# Nanobody mutations at the YbeY interface

The target is endoribonuclease YbeY from the Bacteroidota/Chlorobiota group.

Target sequence: MFQFFNTTKLEFPVAETTINELINLFIQRHSCTIEFIEIVLVDEIEIRRINSEYLKRDYITDIISFHYHEESESVDSLNRTCLEGTIYCCLPRIIEQSRELNVKLHTECLRILVHGLLHIFGFDDSTEQQKKIMTMEEDAIIQQIILE

Starting nanobody (both chains numbered sequentially): DVQLVESGGGLVQAGGSLRLSCAASGFTGRIPYEYWGRQAPGKGREWVSGIDLVGGLTAYASSVKGRFTISRDNAKNTLYLQMNNLKPEDTALYYCVKAALSPRPSYNWAKASKYWGQGTQVTVSS

Here is the predicted structure of the unmutated complex.
Amino acid sequence: MFQFFNTTKLEFPVAETTINELINLFIQRHSCTIEFIEIVLVDEIEIRRINSEYLKRDYITDIISFHYHEESESVDSLNRTCLEGTIYCCLPRIIEQSRELNVKLHTECLRILVHGLLHIFGFDDSTEQQKKIMTMEEDAIIQQIILE
Amino acid sequence: DVQLVESGGGLVQAGGSLRLSCAASGFTGRIPYEYWGRQAPGKGREWVSGIDLVGGLTAYASSVKGRFTISRDNAKNTLYLQMNNLKPEDTALYYCVKAALSPRPSYNWAKASKYWGQGTQVTVSS
């Protein structure tokens, strides 16, 4: 089950059909299933509020993701078989970020969505090697969408 | 200790209505998300309807949209599912799930542990 909410007055650059394609490619690549994924566009005020209230940090960020797991299966469930999570995206921050990085906005939006899915699936990017792996996984999905 | 207790199930004729409740106690962490799921005989679990407590957003599976309404009473910490125009295919064990954040979130992401109730049986006769 996939749901997309836009709580802002801005139009998200990635079409919902493309988001659905992105999720389907992710599921195929990682051999997982989807219980539900919620993607929510929020403004800078809202993302800062979420960051402060839920993560105890006070700044504007591009993405916040929550992944929901069964407590009793944290050891056995590699959490690689079922996706369950919410991704909050701040489009104004993503626009700034795309300009800072000199990349297309559409591509940056795709990347942050795959990034959120990778975290929900269980990837981490705490080390440089982990960041390289996550970037490779992001590129794999993005390339299929952009070239098609 | 965390406890979730569903109630309000029963036997009802097609076209009828039921209201399910899920009372919760013992949660100590923030709860970003709550939902109703169901499991029909011989089938897997199905997500039915959820509330994103962060933004107050609700969503429904296409099979129930327009017939079911999710709501909550914050004062009673109780989640509800109003089920109208019930159909035989709605027959299932209905369970509520609440996801509570762990106390130590990571940078830009967090895990939330799911807690489950025992469920309440809904049987819709034709």

All structures and effects described here are computed predictions, not measurements.

## CDR2 and CDR1 at the target's helix and sheet

With V54L introduced in CDR2, predicted affinity falls. Valine nestles among the target's I50, Y54 and Y88, with a backbone hydrogen bond to R49. Leucine keeps the helix contacts but loses Y88 on the sheet, so its longer shape probably fits less well. The parent sequence stays, as it does whenever a trial brings no predicted gain.

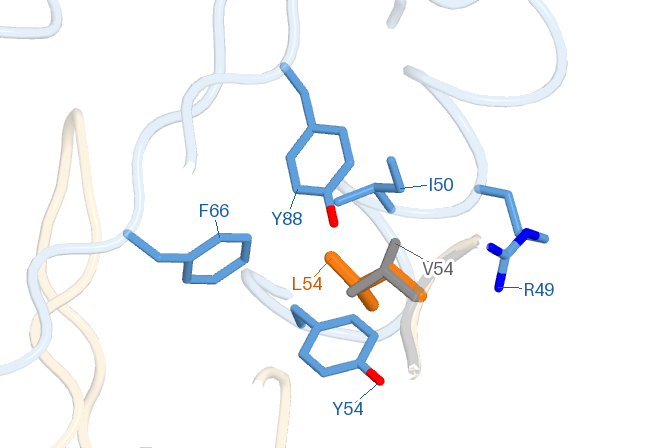
V54L among target residues R49, I50, Y54, F66 and Y88, with the old side chain gray, the new one orange and the target's residues blue. Only one of the repeated predictions is pictured each time, with dashes for its possible hydrogen bonds; the description keeps to bonds found in a majority of the models.

Y35F in CDR1: a far worse binder, by prediction. The mutation removes only the hydroxyl that hydrogen bonds to the target's E84. That bond may help seat this parent, but the variant has no reliable docked structure to confirm it.

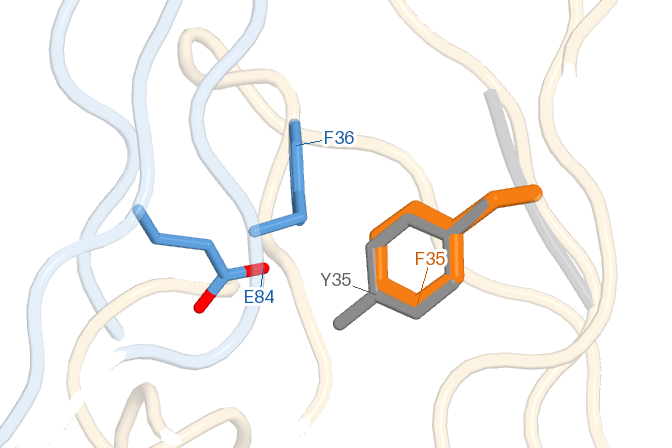
Y35F, laid onto the parent's pose, near target residues F36 and E84.

## CDR3 beside the target's histidines

With the parent sequence as the baseline, W109T raises predicted affinity. Tryptophan lies against the target's S65, H67 and H119. Threonine gives up H67 but adds a hydrogen bond to H119, suggesting that a small polar group suits this spot better than a bulky ring. Framework W116 also gains a hydrogen bond to the target's E70, while binder R45 loses its salt bridge there. W109T is carried forward.

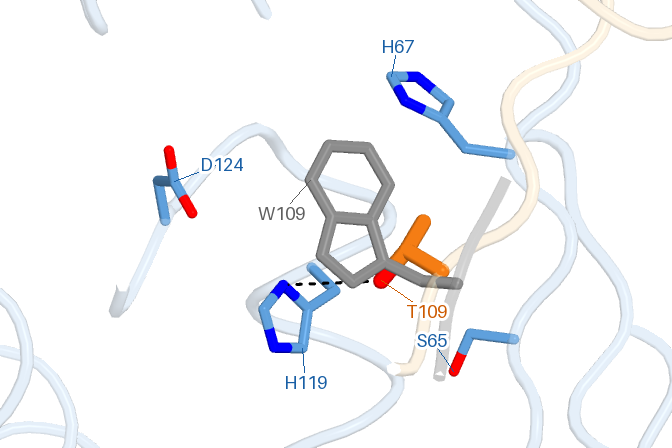
W109T beside target residues S65, H67, H119 and D124.

## CDR1 and CDR2 across the sheet and helix

Against the target, Y33D+V54I+T58I makes for a much worse predicted binder. In CDR1, Y33 rests against the target's F36 and Y68, whereas aspartate loses F36 and puts a negative charge near E38. In CDR2, I54 keeps valine's contacts and position 58 is peripheral. Y33D is the likeliest cause, though this trial doesn't isolate it.

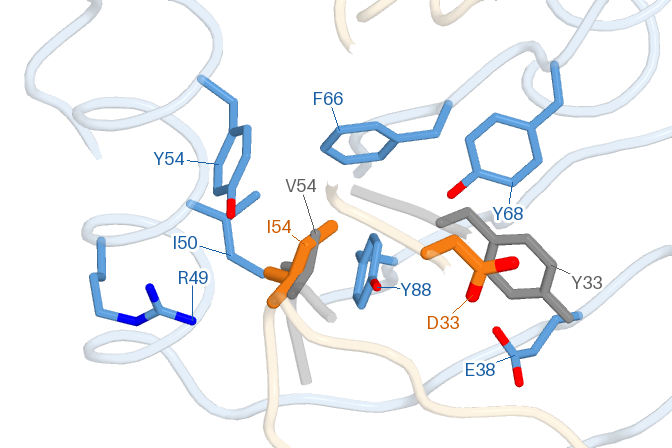
V54I and Y33D with target residues E38, R49, I50, Y54, F66, Y68 and Y88.

D52W+N108H likely makes the binder looser than the parent sequence. CDR2's D52 sits close to the like-charged target E38 but hydrogen bonds to Y88. Tryptophan trades that bond for contacts with the target's F36, E38 and T86, while binder Y35 loses its hold on F36 and E84. CDR3's H108 only grazes the target, so I suspect the bulky ring disturbs its neighbors.

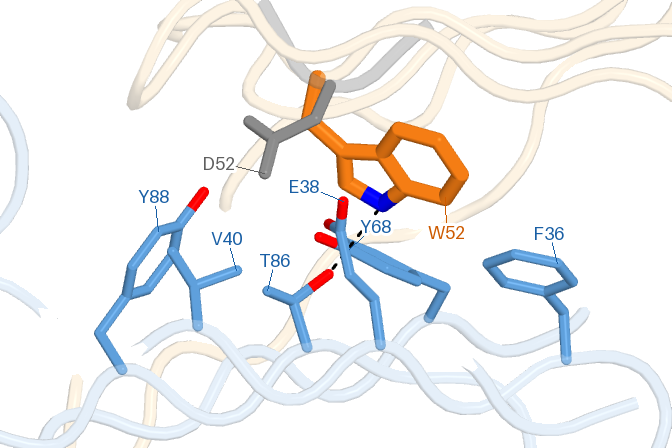
D52W against target residues F36, E38, T86 and Y88.

The R30P variant is predicted to bind about as tightly as the parent sequence. This CDR1 arginine forms a salt bridge with the target's E53 and hydrogen bonds to E53 and Y54. Proline keeps only the packing against Y54, so those polar contacts seem dispensable, perhaps because water competes for them.

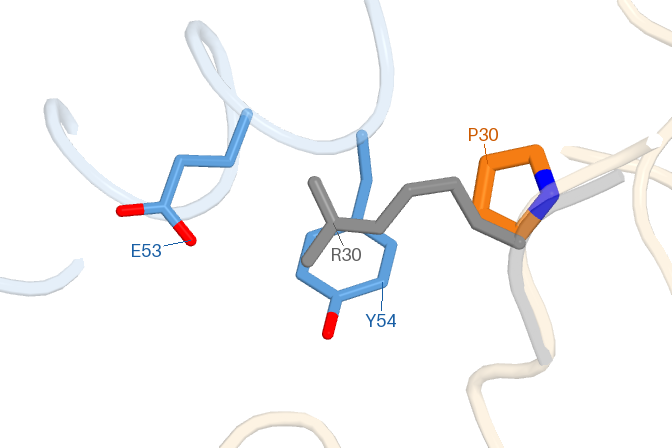
R30P beside target residues E53 and Y54.

With Y33R+A112V introduced, predicted affinity drops sharply, and the complex cannot be modelled with confidence. Arginine replaces the ring lying against the target's F36 and Y68. Valine adds bulk in CDR3, where A112 pairs its backbone with the target's H67 and H69. Either could spoil the fit.

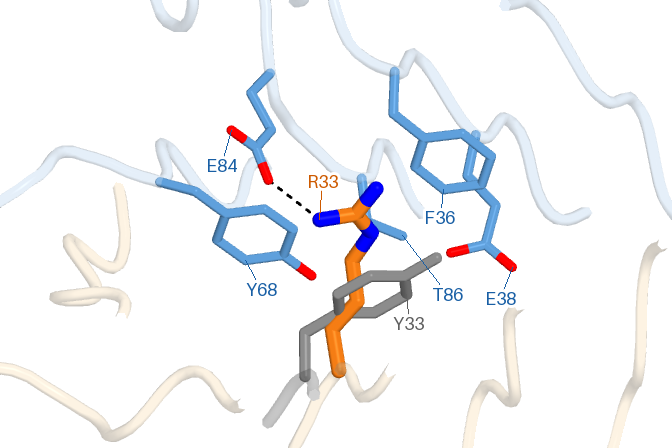
Y33R near target residues F36, E38, Y68 and E84.

R30F+D52H+S113E: a far worse predicted binder, again without a dependable structure. In the parent, D52 hydrogen bonds to the target's Y88, and CDR3's S113 to E71. Glutamate beside E71 could be repelled, and histidine may crowd position 52. R30 already tolerates proline, but no single mutation can be blamed.

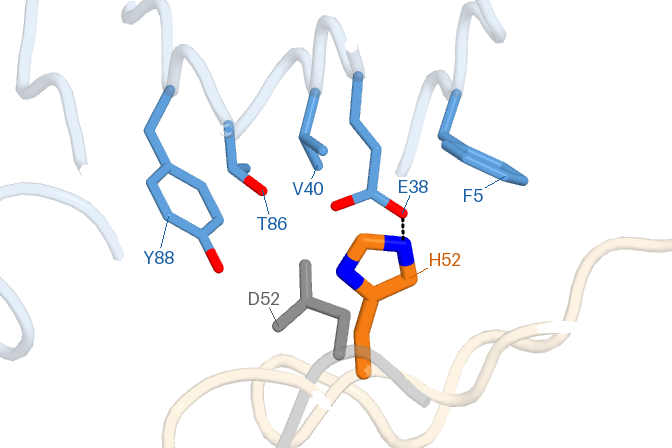
D52H near target residues E38, V40, T86 and Y88.

Compared with the parent sequence, L57V lowers predicted affinity. This CDR2 leucine spans the target's F5 and V40, while valine reaches only F5. Framework W47 also loses contact with the target's E35. Covering this hydrophobic patch seems to need leucine's length.

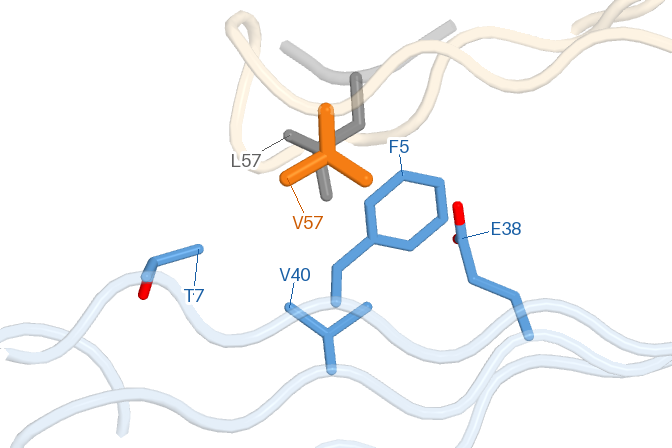
L57V over target residues F5, T7, E38 and V40.

R30P+D52N makes for an essentially unchanged binder in the prediction. Proline again keeps only its contact with the target's Y54. Asparagine removes the repulsion with the target's E38 and hydrogen bonds to it instead of Y88. Binder L53 meanwhile takes over V54's helix contacts, so gains and losses may cancel.

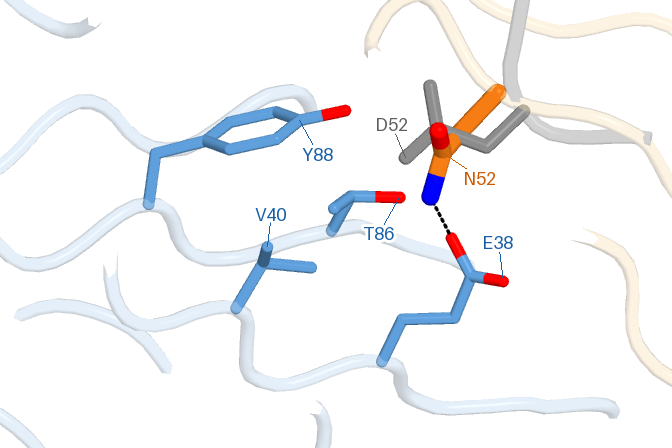
D52N beside target residues E38, V40, T86 and Y88.

V54S+S113V likely makes the binder much looser than the parent sequence. Serine gives up valine's packing against the target's I50, Y54, F66 and Y88, along with the backbone bond to R49. V113 loses the hydrogen bond to the target's E71 but still touches it. Vacating the hydrophobic pocket is the more plausible cause, though the two are untested separately.

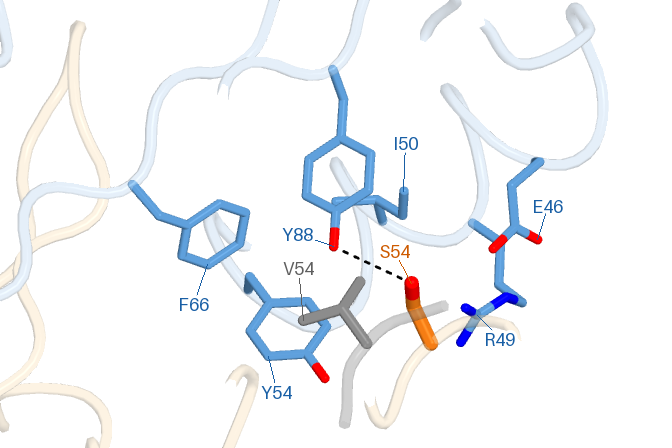
V54S among target residues R49, I50, Y54, F66 and Y88.

## CDR3 and CDR1 along the target's S65–E71 stretch

The P32N+T58H+T109K variant is predicted to bind far less tightly than the parent sequence. CDR1's N32 still meets the target's F66, now with a polar group, and H58 remains peripheral. Lysine loses threonine's bond to the target's H119 and its contact with S65, reaching the F123 backbone instead. That fits a preference for a small residue at 109, without proving it.

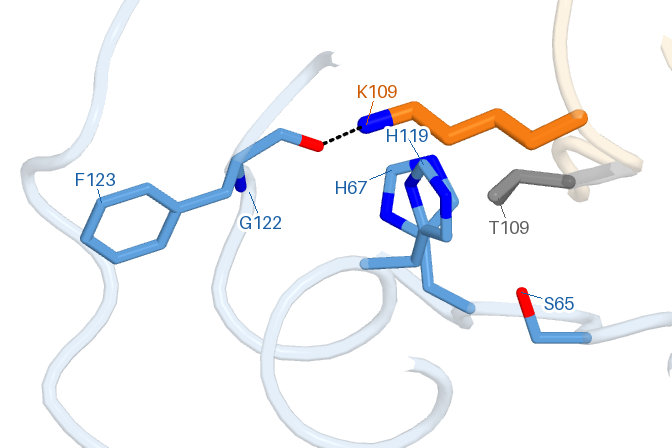
T109K near target residues S65, H67, H119 and F123.

With R104I+P105V+K111S introduced in CDR3, predicted affinity rises, and all three are carried forward. Their own contacts don't explain it: positions 104 and 105 make no consistent contact before or after, and 111 only brushes the target's H67 and H69. The loop may settle differently, since binder N108 gains a hydrogen bond to the target's T61. CDR2's G55 gains one to Y88. Binder Y35 loses its bond to E84, so that bond is evidently not always needed.

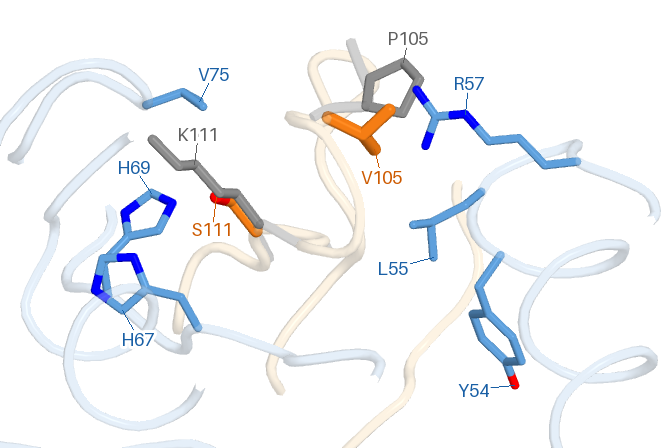
K111S and P105V with target residues Y54, L55, R57, H67 and H69.

A99H+A110D in CDR3: a much worse binder, as modelled. Histidine keeps alanine's contact with the target's Y68. A110 pairs its backbone with the target's S65 and H67 and touches F66. Aspartate gains a salt bridge to R57 but loses S65 and F66, and the whole pose shifts. The new charge pair apparently cannot offset the disruption.

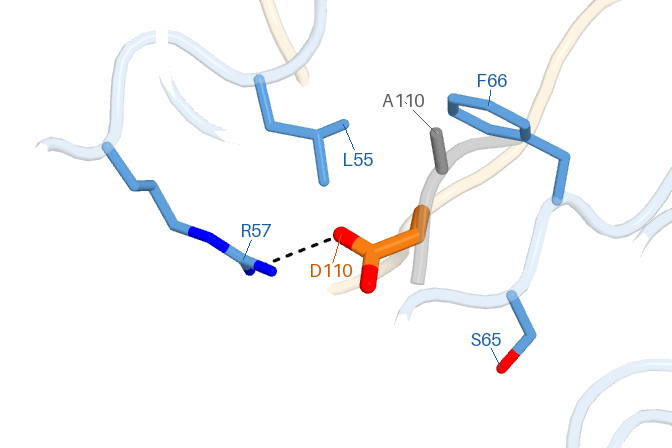
A110D among target residues L55, R57, S65 and F66.

Taking the parent sequence as the baseline, P32V+S113I raises predicted affinity, and both are kept. Position 32 moves its contact from the target's F66 to Y54, while isoleucine lies against E71 as serine did. New hydrogen bonds link binder R30, Y33 and S111 to the target's Y54, E84 and H69, respectively. Replacing proline may let CDR1 seat better, but the credit belongs to the pair.

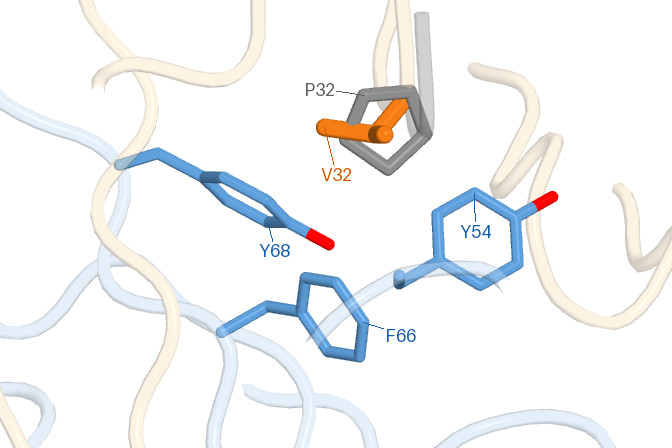
P32V near target residues Y54, F66 and Y68.

Against the target, L101Y+A110K makes for a far worse predicted binder. In CDR3, tyrosine presses against the target's L55 and F66, where leucine makes little contact. Lysine brings positive charge near the target's R57 and, like aspartate, loses the backbone bond to S65. Both charges losing that bond suggests a size problem at 110, although neither is tested alone.

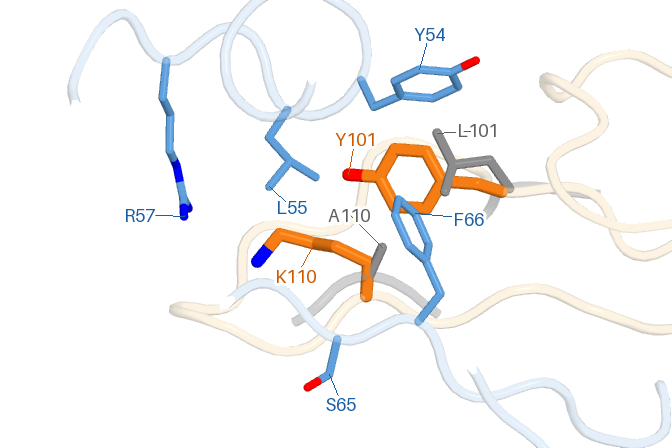
A110K and L101Y with target residues Y54, L55, R57, S65 and F66.

## What YbeY wants from a binder

The best design carries P32V+R104I+P105V+W109T+K111S+S113I. It is predicted to bind far better than the starting nanobody, with a confidently modelled interface.

Final sequence: DVQLVESGGGLVQAGGSLRLSCAASGFTGRIVYEYWGRQAPGKGREWVSGIDLVGGLTAYASSVKGRFTISRDNAKNTLYLQMNNLKPEDTALYYCVKAALSPIVSYNTASAIKYWGQGTQVTVSS

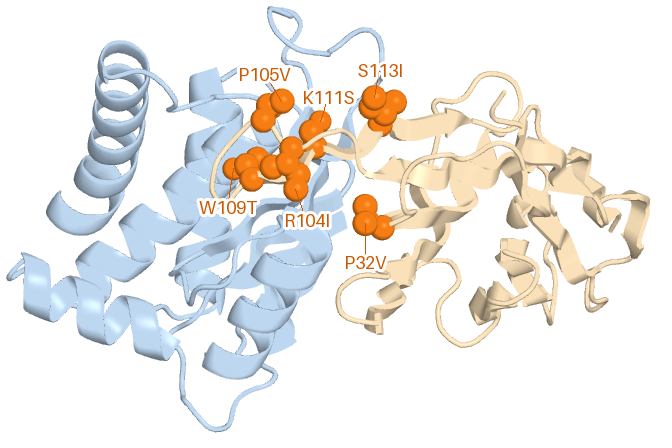
The final complex, with the target pale blue, the binder pale orange and side chains that differ from the start as orange spheres.

The predictions favor a CDR3 that pairs backbone to backbone with the target's S65, H67 and H69, through binder N108, A110, A112 and K114. Alanine at 110 and 112 looks safest, with a small hydrogen-bonding residue at 109 for the target's H119. Binder K114 supplies a positive charge for the target's E70 and E84.

They also favor well-fitted hydrophobic groups: valine at 54 for the pocket formed by the target's I50, Y54, F66 and Y88, leucine at 57 across F5 and V40, and tyrosine at 33 against F36 and Y68. Tyrosine is preferred over phenylalanine at 35, while the binder's R30 salt bridge appears optional.

The changes to avoid are leucine at 54 and valine at 57. On the weaker evidence of combined mutations, the predictions also disfavor charge at 33 or 110, rings at 52, serine at 54, lysine at 109 and an acid facing the target's E71.